# Nanobody changes at the interface with ribosomal protein bS18

Target, small ribosomal subunit protein bS18: MAMKKFVKKRKKVNFFAKNKINYIDYKDVELLKKFISGNGQILPRRITGTSPKHQRQLAVAIKRARQMALLPYVID

Starting nanobody, numbered sequentially along the chain: QVQLQESGGGLVQAGGSLRLSCAASRSISNVLLYNWYRQPPGMQRELVATITSSGSEYYADSVKGRFTISRDRARNTVYLQMNSLKPEDTGVYYCNAIVDNYSPDDVDDYWGQGTQVTVSS

All structures, and all gains, losses and ties in binding, were computed rather than measured.

## Contacts around target K34, D28 and F15

Round 1 introduced D100N in CDR3, where the aspartate formed a salt bridge with target K34 but lay near the like-charged target E30. This binder was predicted to bind more strongly than the starting design and became the baseline. N100 only grazed K34. In CDR2, binder S56 gained a hydrogen bond to target D28, while binder S54 lost its backbone bond to D28 and its contact with target K27. Relief of the repulsion from E30 probably outweighed the lost salt bridge.

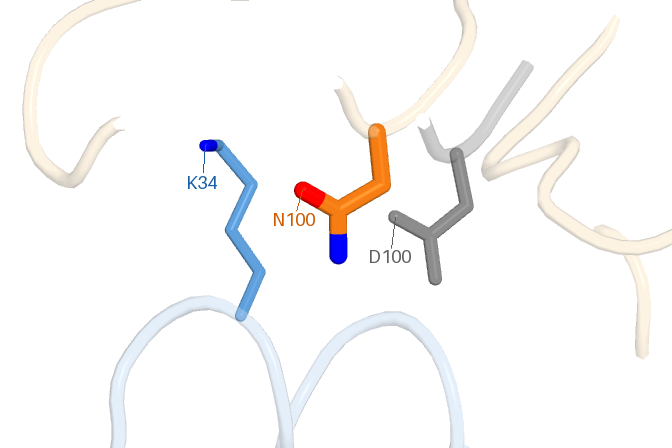
D100N beside target K34, with the old side chain in gray, the new one in orange and target residues in blue. Only one of the repeated predictions is pictured each time, with dashes for its possible hydrogen bonds; some don't hold up in repeat predictions, and the text doesn't count them.

Round 2 combined S54E/Y58N/N100K. S54 had rested against target D28, Y58 had contacted target K20 and I21 and bonded to the Y23 backbone, and N100 had grazed target K34. The predicted outcome was a large loss against the baseline. No reliable complex emerged, although glutamate near D28 and lysine near K34 could each have caused repulsion.

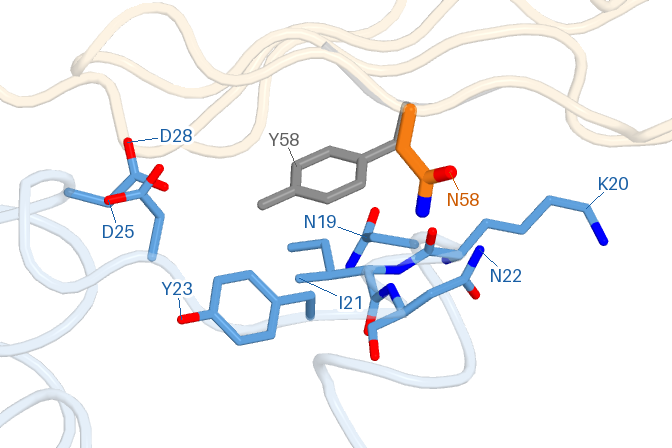
Y58N laid onto the earlier pose, near target K20, I21 and Y23.

Round 3 tested L33R/S54T/S103R. L33 in CDR1 had lain against target F15 and N19, S54 had touched target D28, and the S103 backbone had bonded to target K34. The variant behaved as a severely compromised binder in the model and could not be placed reliably. Arginine may have suited neither the aromatic F15 patch nor the positive K34 neighborhood.

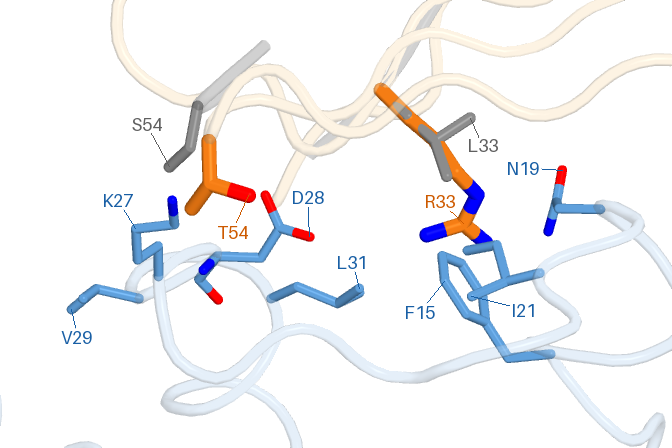
L33R and S54T laid onto the earlier pose, near target F15, N19 and D28.

Round 4 made L33I/S54G/D109E, altering the same contacts with target F15, N19 and D28, plus a CDR3 residue with no steady partner. Predicted affinity diminished. I33 kept leucine's partners, G54 bonded to D28 through its backbone, E109 stayed unengaged, and binder N100 gained a hydrogen bond to target K34. These contacts did not explain the decline.

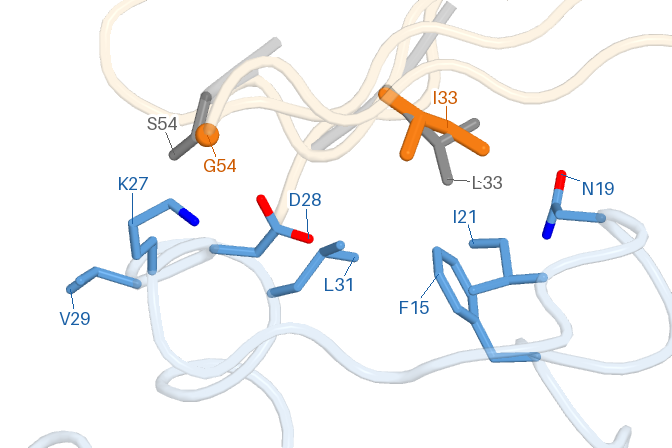
L33I and S54G near target F15, N19 and D28.

## The CDR1 edge and the loops facing target D28 and I47

Round 5 introduced N30D at a CDR1 position with no lasting target contact. Put simply, the binder was predicted to hold the target far less tightly. Its placement became uncertain, and the contacts offered no explanation.

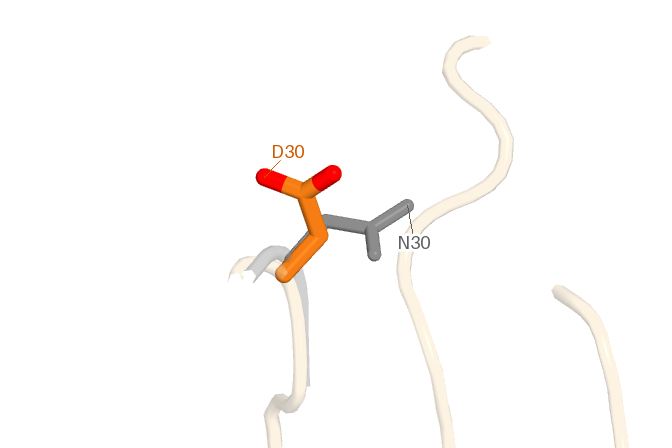
N30D laid onto the earlier pose, with no target residue close enough to be drawn.

Round 6 evaluated T52R in CDR2, where threonine had touched and hydrogen-bonded to target D28. This binder was predicted to bind more weakly than the baseline. R52 formed a salt bridge with D28 and reached target I21 and the Y23 backbone, and binder S53 and N100 gained hydrogen bonds. However, binder N35 and L47 lost target N19, and binder L32 traded target K34 for target L31. The long side chain apparently won its contacts by displacing others.

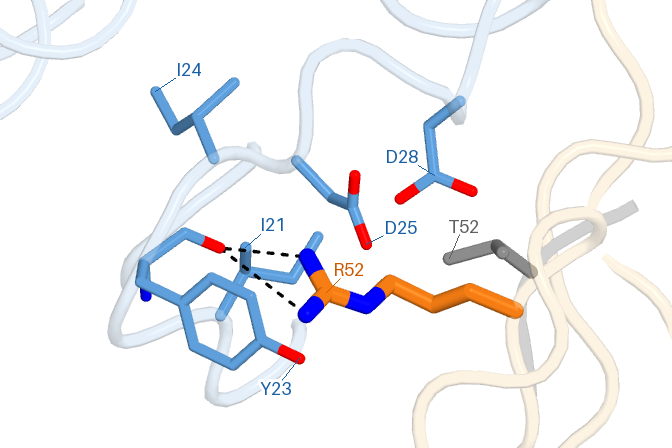
T52R among target I21, Y23 and D28.

Round 7 combined S56Y/I98L/P104H. S56 had bonded to target D28, while I98 and P104 in CDR3 had rested on target F15 and I47, respectively. The computed outcome was a heavy loss. No dependable structure showed whether the missing serine bond or the reshaped hydrophobic contacts mattered more.

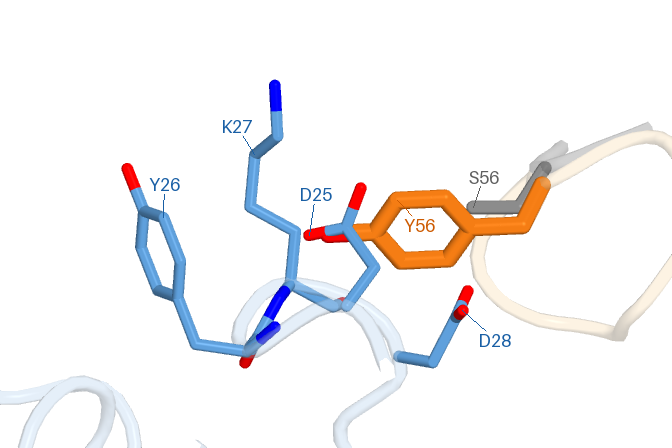
S56Y laid onto the earlier pose, near target D25, K27 and D28.

Round 8 tested T52R/N100S/D106N. T52 had bonded to target D28, N100 had brushed target K34, and D106 had made a salt bridge with target R10 and a backbone bond to K34. The variant was modelled as a much poorer binder, with no settled orientation. R52 had been unfavorable alone, and removing the charge that paired with R10 may have added to the cost.

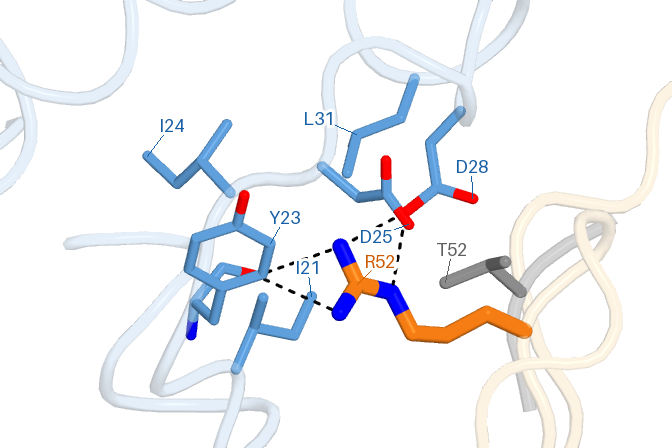
T52R near target I21, Y23 and D28.

Round 9 made S53L/G55A/P104L. S53 and G55 had lightly touched target E30 and D28, respectively, and P104 had lain against target I47. Predicted affinity fell sharply, and the complex could not be modelled with confidence. Replacing glycine and proline may have disturbed the loop shapes.

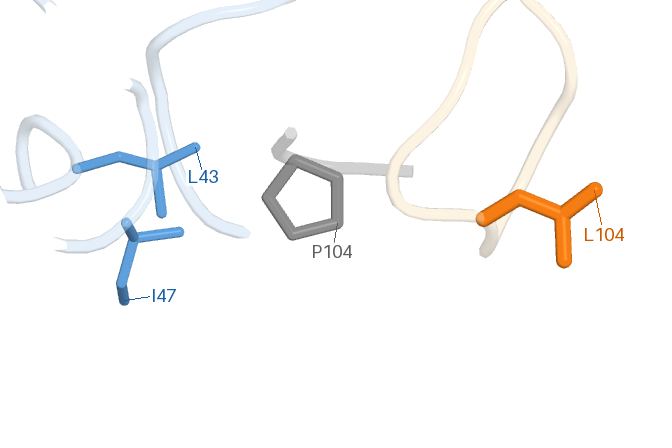
P104L laid onto the earlier pose, beside target L43 and I47.

## The target surface from K12 to D25

Round 10 introduced T50P/Y58N/V107E. In CDR2, T50 had bonded to the target N19 backbone, and Y58 had contacted target K20, I21 and the Y23 backbone. V107 in CDR3 had touched target K34. Together the changes were predicted to tighten binding, and all were carried into the baseline.

P50 lay against K20, N58 bonded to the K20 backbone, and E107 contacted target F15 and formed a salt bridge with K34. Binder N30 and L32 gained contacts with target E30 and L31, respectively. Around target D28, binder S53 gained a backbone bond while T52, S54 and S56 gave up contacts. The new charge pair plausibly helped, but its share was not isolated.

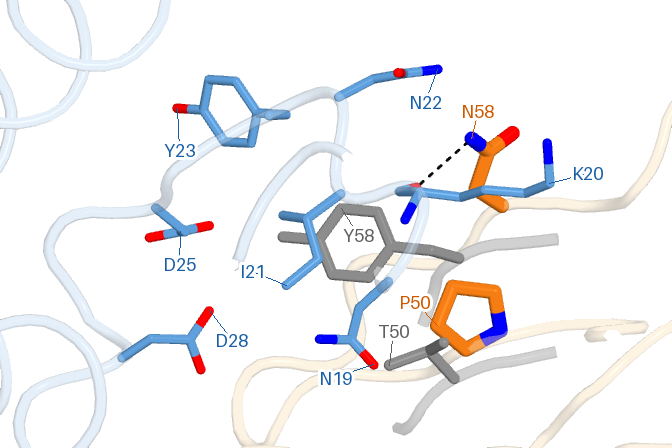
Y58N and T50P near target N19, K20, I21 and Y23.

Round 11 evaluated N30D/P50T/T52R, replacing residues that contacted target E30, K20 and D28, respectively. This binder was predicted to bind far more weakly than the baseline. It had no reliable placement, though the result agreed with the earlier separate losses for N30D and T52R.

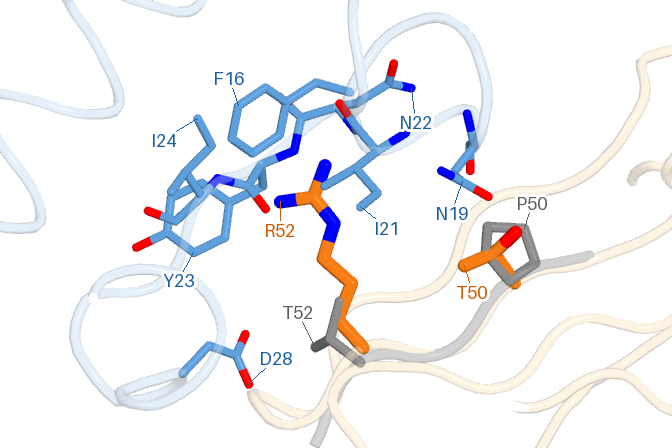
T52R and P50T laid onto the earlier pose, near target N19, I21 and D28.

Round 12 made L33Y, where leucine had nestled against target F15, N19 and I21. The predicted outcome was a large loss, and the binding mode became uncertain. The rigid, polar-tipped ring probably fitted poorly into the space that leucine had filled.

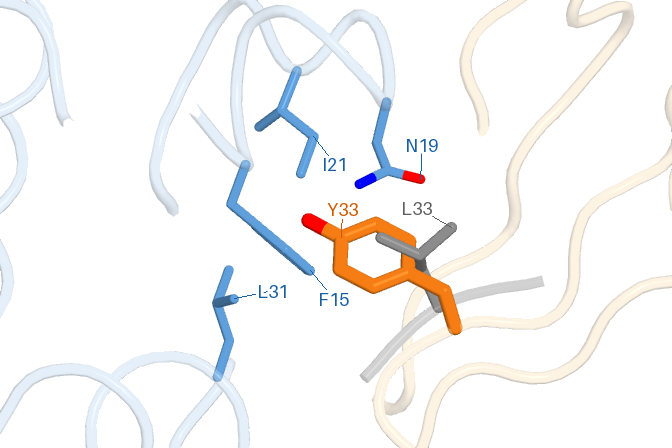
L33Y among target F15, N19, I21 and L31.

Round 13 tested V31N at a CDR1 position that only skimmed target E30. The variant behaved about like the baseline in the model and was not kept. N31 remained peripheral, which probably explained the tolerance. Binder E107 gained a salt bridge with target K18 and lost some close contact with target K34.

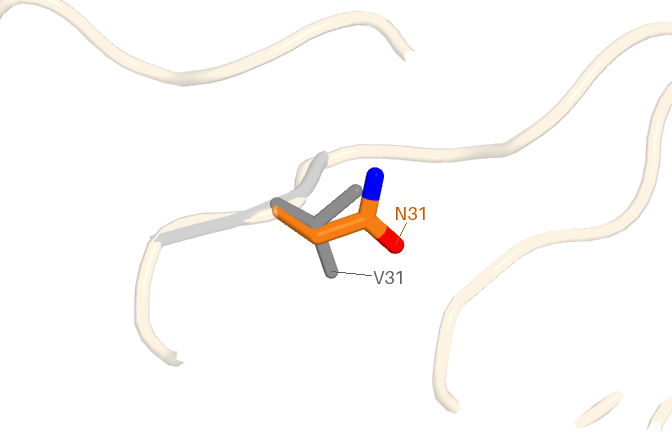
V31N, with no target residue close enough to be drawn.

Round 14 combined V31L/S56R/D105T. All had been marginal contacts: V31 with target E30, S56 with target Y23, D25 and D28, and D105 with target I47. Predicted affinity improved, and the variant became the baseline.

L31 stayed marginal, but R56 lay along Y23 and formed a salt bridge with D25. T105 touched I47 and target K12, bonding to K12 through its backbone, and binder S54 shifted from D25 to D28. Filling out loosely engaged positions probably helped, although no change was tested alone.

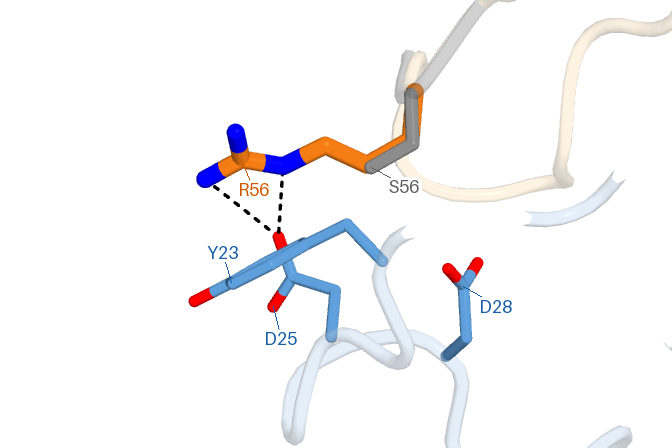
S56R beside target Y23, D25 and D28.

## The CDR2 face and its flanking loops

Round 15 introduced L33M/S54H/N58W. L33 had contacted target F15, N19 and I21, S54 had touched target K27 and bonded to D28, and N58 had bonded to the target K20 backbone. The binder was predicted to grip much less tightly. W58 reached N19, K20 and I21, and binder R56 and E107 gained polar contacts. However, M33 lost I21, H54 lost the bonds to D28, and binder N30, N35 and P50 lost their partners. The larger side chains may have pushed the interface out of register.

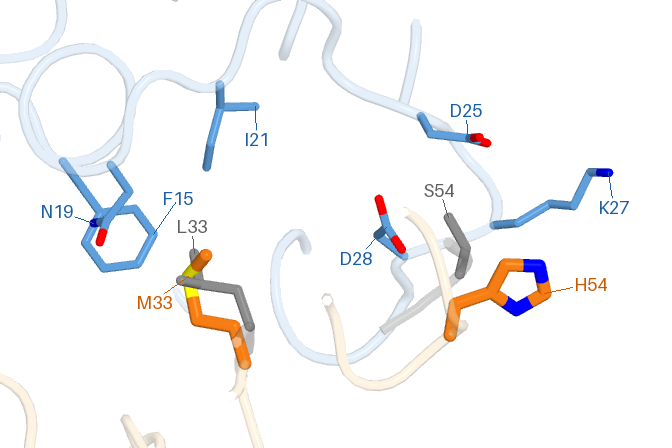
S54H and L33M near target F15, N19, K27 and D28.

Round 16 evaluated L31M/S54R/Y59I. Binder L31 and Y59 had grazed target E30 and K20, respectively, while S54 had touched target K27 and bonded to D28. Predicted binding was weaker than the baseline's. M31 stayed peripheral and I59 disengaged. R54 kept the backbone bond to D28 but lost the side-chain bond and formed no salt bridge. Binder N58 gained target N22, while P50 lost K20. The lost serine bond and proline contact were plausible causes.

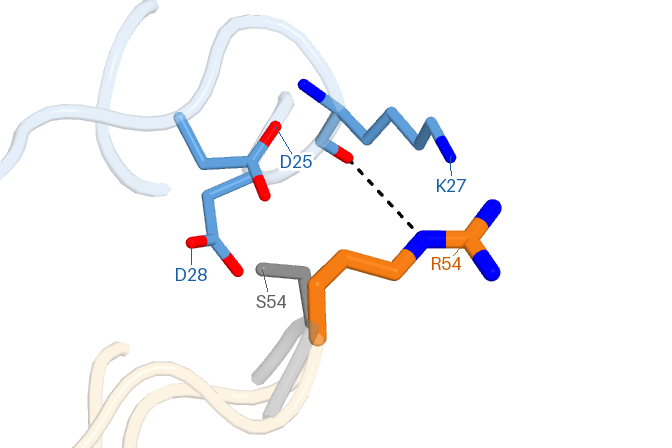
S54R beside target D25, K27 and D28.

Round 17 made the reversion P50T, removing the proline that rested against target K20. The computed outcome was a loss. T50 recovered its bond to the target N19 backbone, binder S53 added a bond to target D28, and binder N58 drew closer to K20. Proline's shape or rigidity therefore seemed to be worth more here than the added hydrogen bonds.

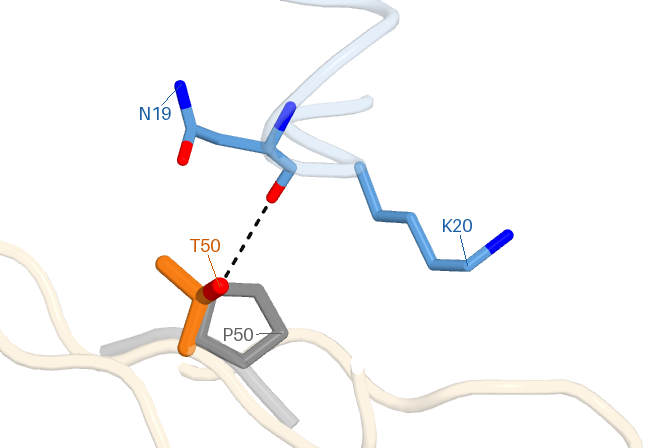
P50T beside target N19 and K20.

Round 18 tested N30D/S53E/D106N. N30 had touched target E30, and the backbones of S53 and D106 had bonded to target D28 and K34, respectively. The variant was modelled as roughly equivalent to the baseline and was not adopted. These contacts persisted, although D30 and E53 now sat near like charges. Backbone bonds can survive a side-chain swap, but the contacts did not explain why D30 was tolerated here after its earlier large cost.

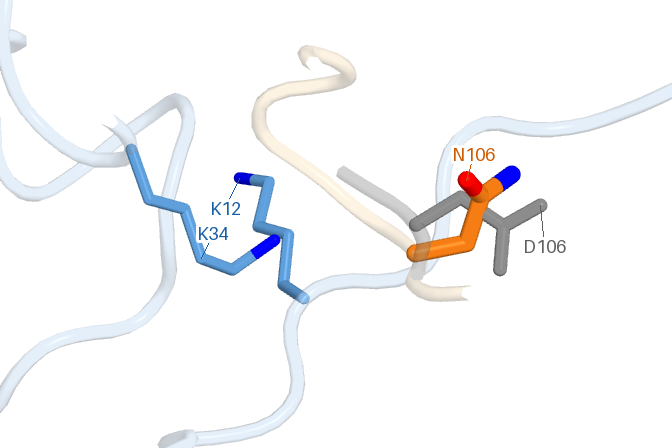
D106N near target K12 and K34.

Round 19 isolated D106N, at the residue whose backbone bonded to target K34. Predicted affinity was essentially retained, and the baseline stood. N106 kept the bond, while binder S54 lost some contact with target D28. The charge at position 106 appeared dispensable in this design.

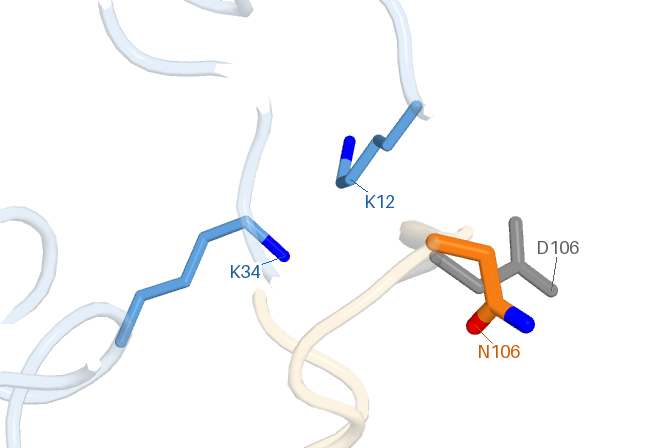
D106N alone, near target K12 and K34.

## The complete interface

The best design came from round 14 and carried V31L/T50P/S56R/Y58N/D100N/D105T/V107E. It was predicted to bind far better than the starting nanobody, with a confidently modelled interface.

Final sequence: QVQLQESGGGLVQAGGSLRLSCAASRSISNLLLYNWYRQPPGMQRELVAPITSSGRENYADSVKGRFTISRDRARNTVYLQMNSLKPEDTGVYYCNAIVNNYSPTDEDDYWGQGTQVTVSS

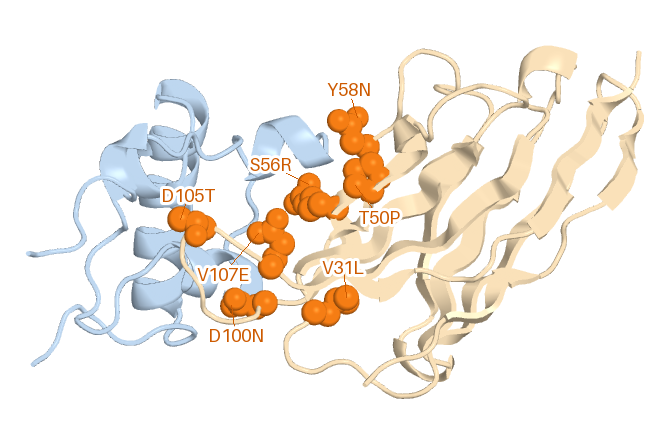
The final complex, with the target in pale blue, the binder in pale orange and side chains that differ from the start as orange spheres.

The predictions favored aliphatic side chains at binder L32, L33 and I98 around target F15, with binder N35 and L47 holding target N19. In CDR2, they favored proline at position 50 against target K20 and small hydroxyl residues at 52 and 54 to bond with target D28. The best design also placed N58 against the K20 backbone and R56 opposite target D25.

In CDR3, neutral asparagine was preferred to aspartate at position 100, between target E30 and K34. Binder Y102 also bonded to E30, while K34 was held by the E107 salt bridge and the S103 and D106 backbones. Binder P104 and T105 covered target I47, with T105 reaching target K12. Support for R56, N58, T105 and E107 came only from combined changes, and binder positions 31 and 106 appeared tolerant.

The predictions argued against tyrosine at binder position 33, arginine at 52 and a return to threonine at 50. Aspartate at 30 was risky, and every variant that replaced S54 lost ground, though always alongside other changes. Added contacts generally did not pay when they came at the expense of the hold on target N19, K20 or D28.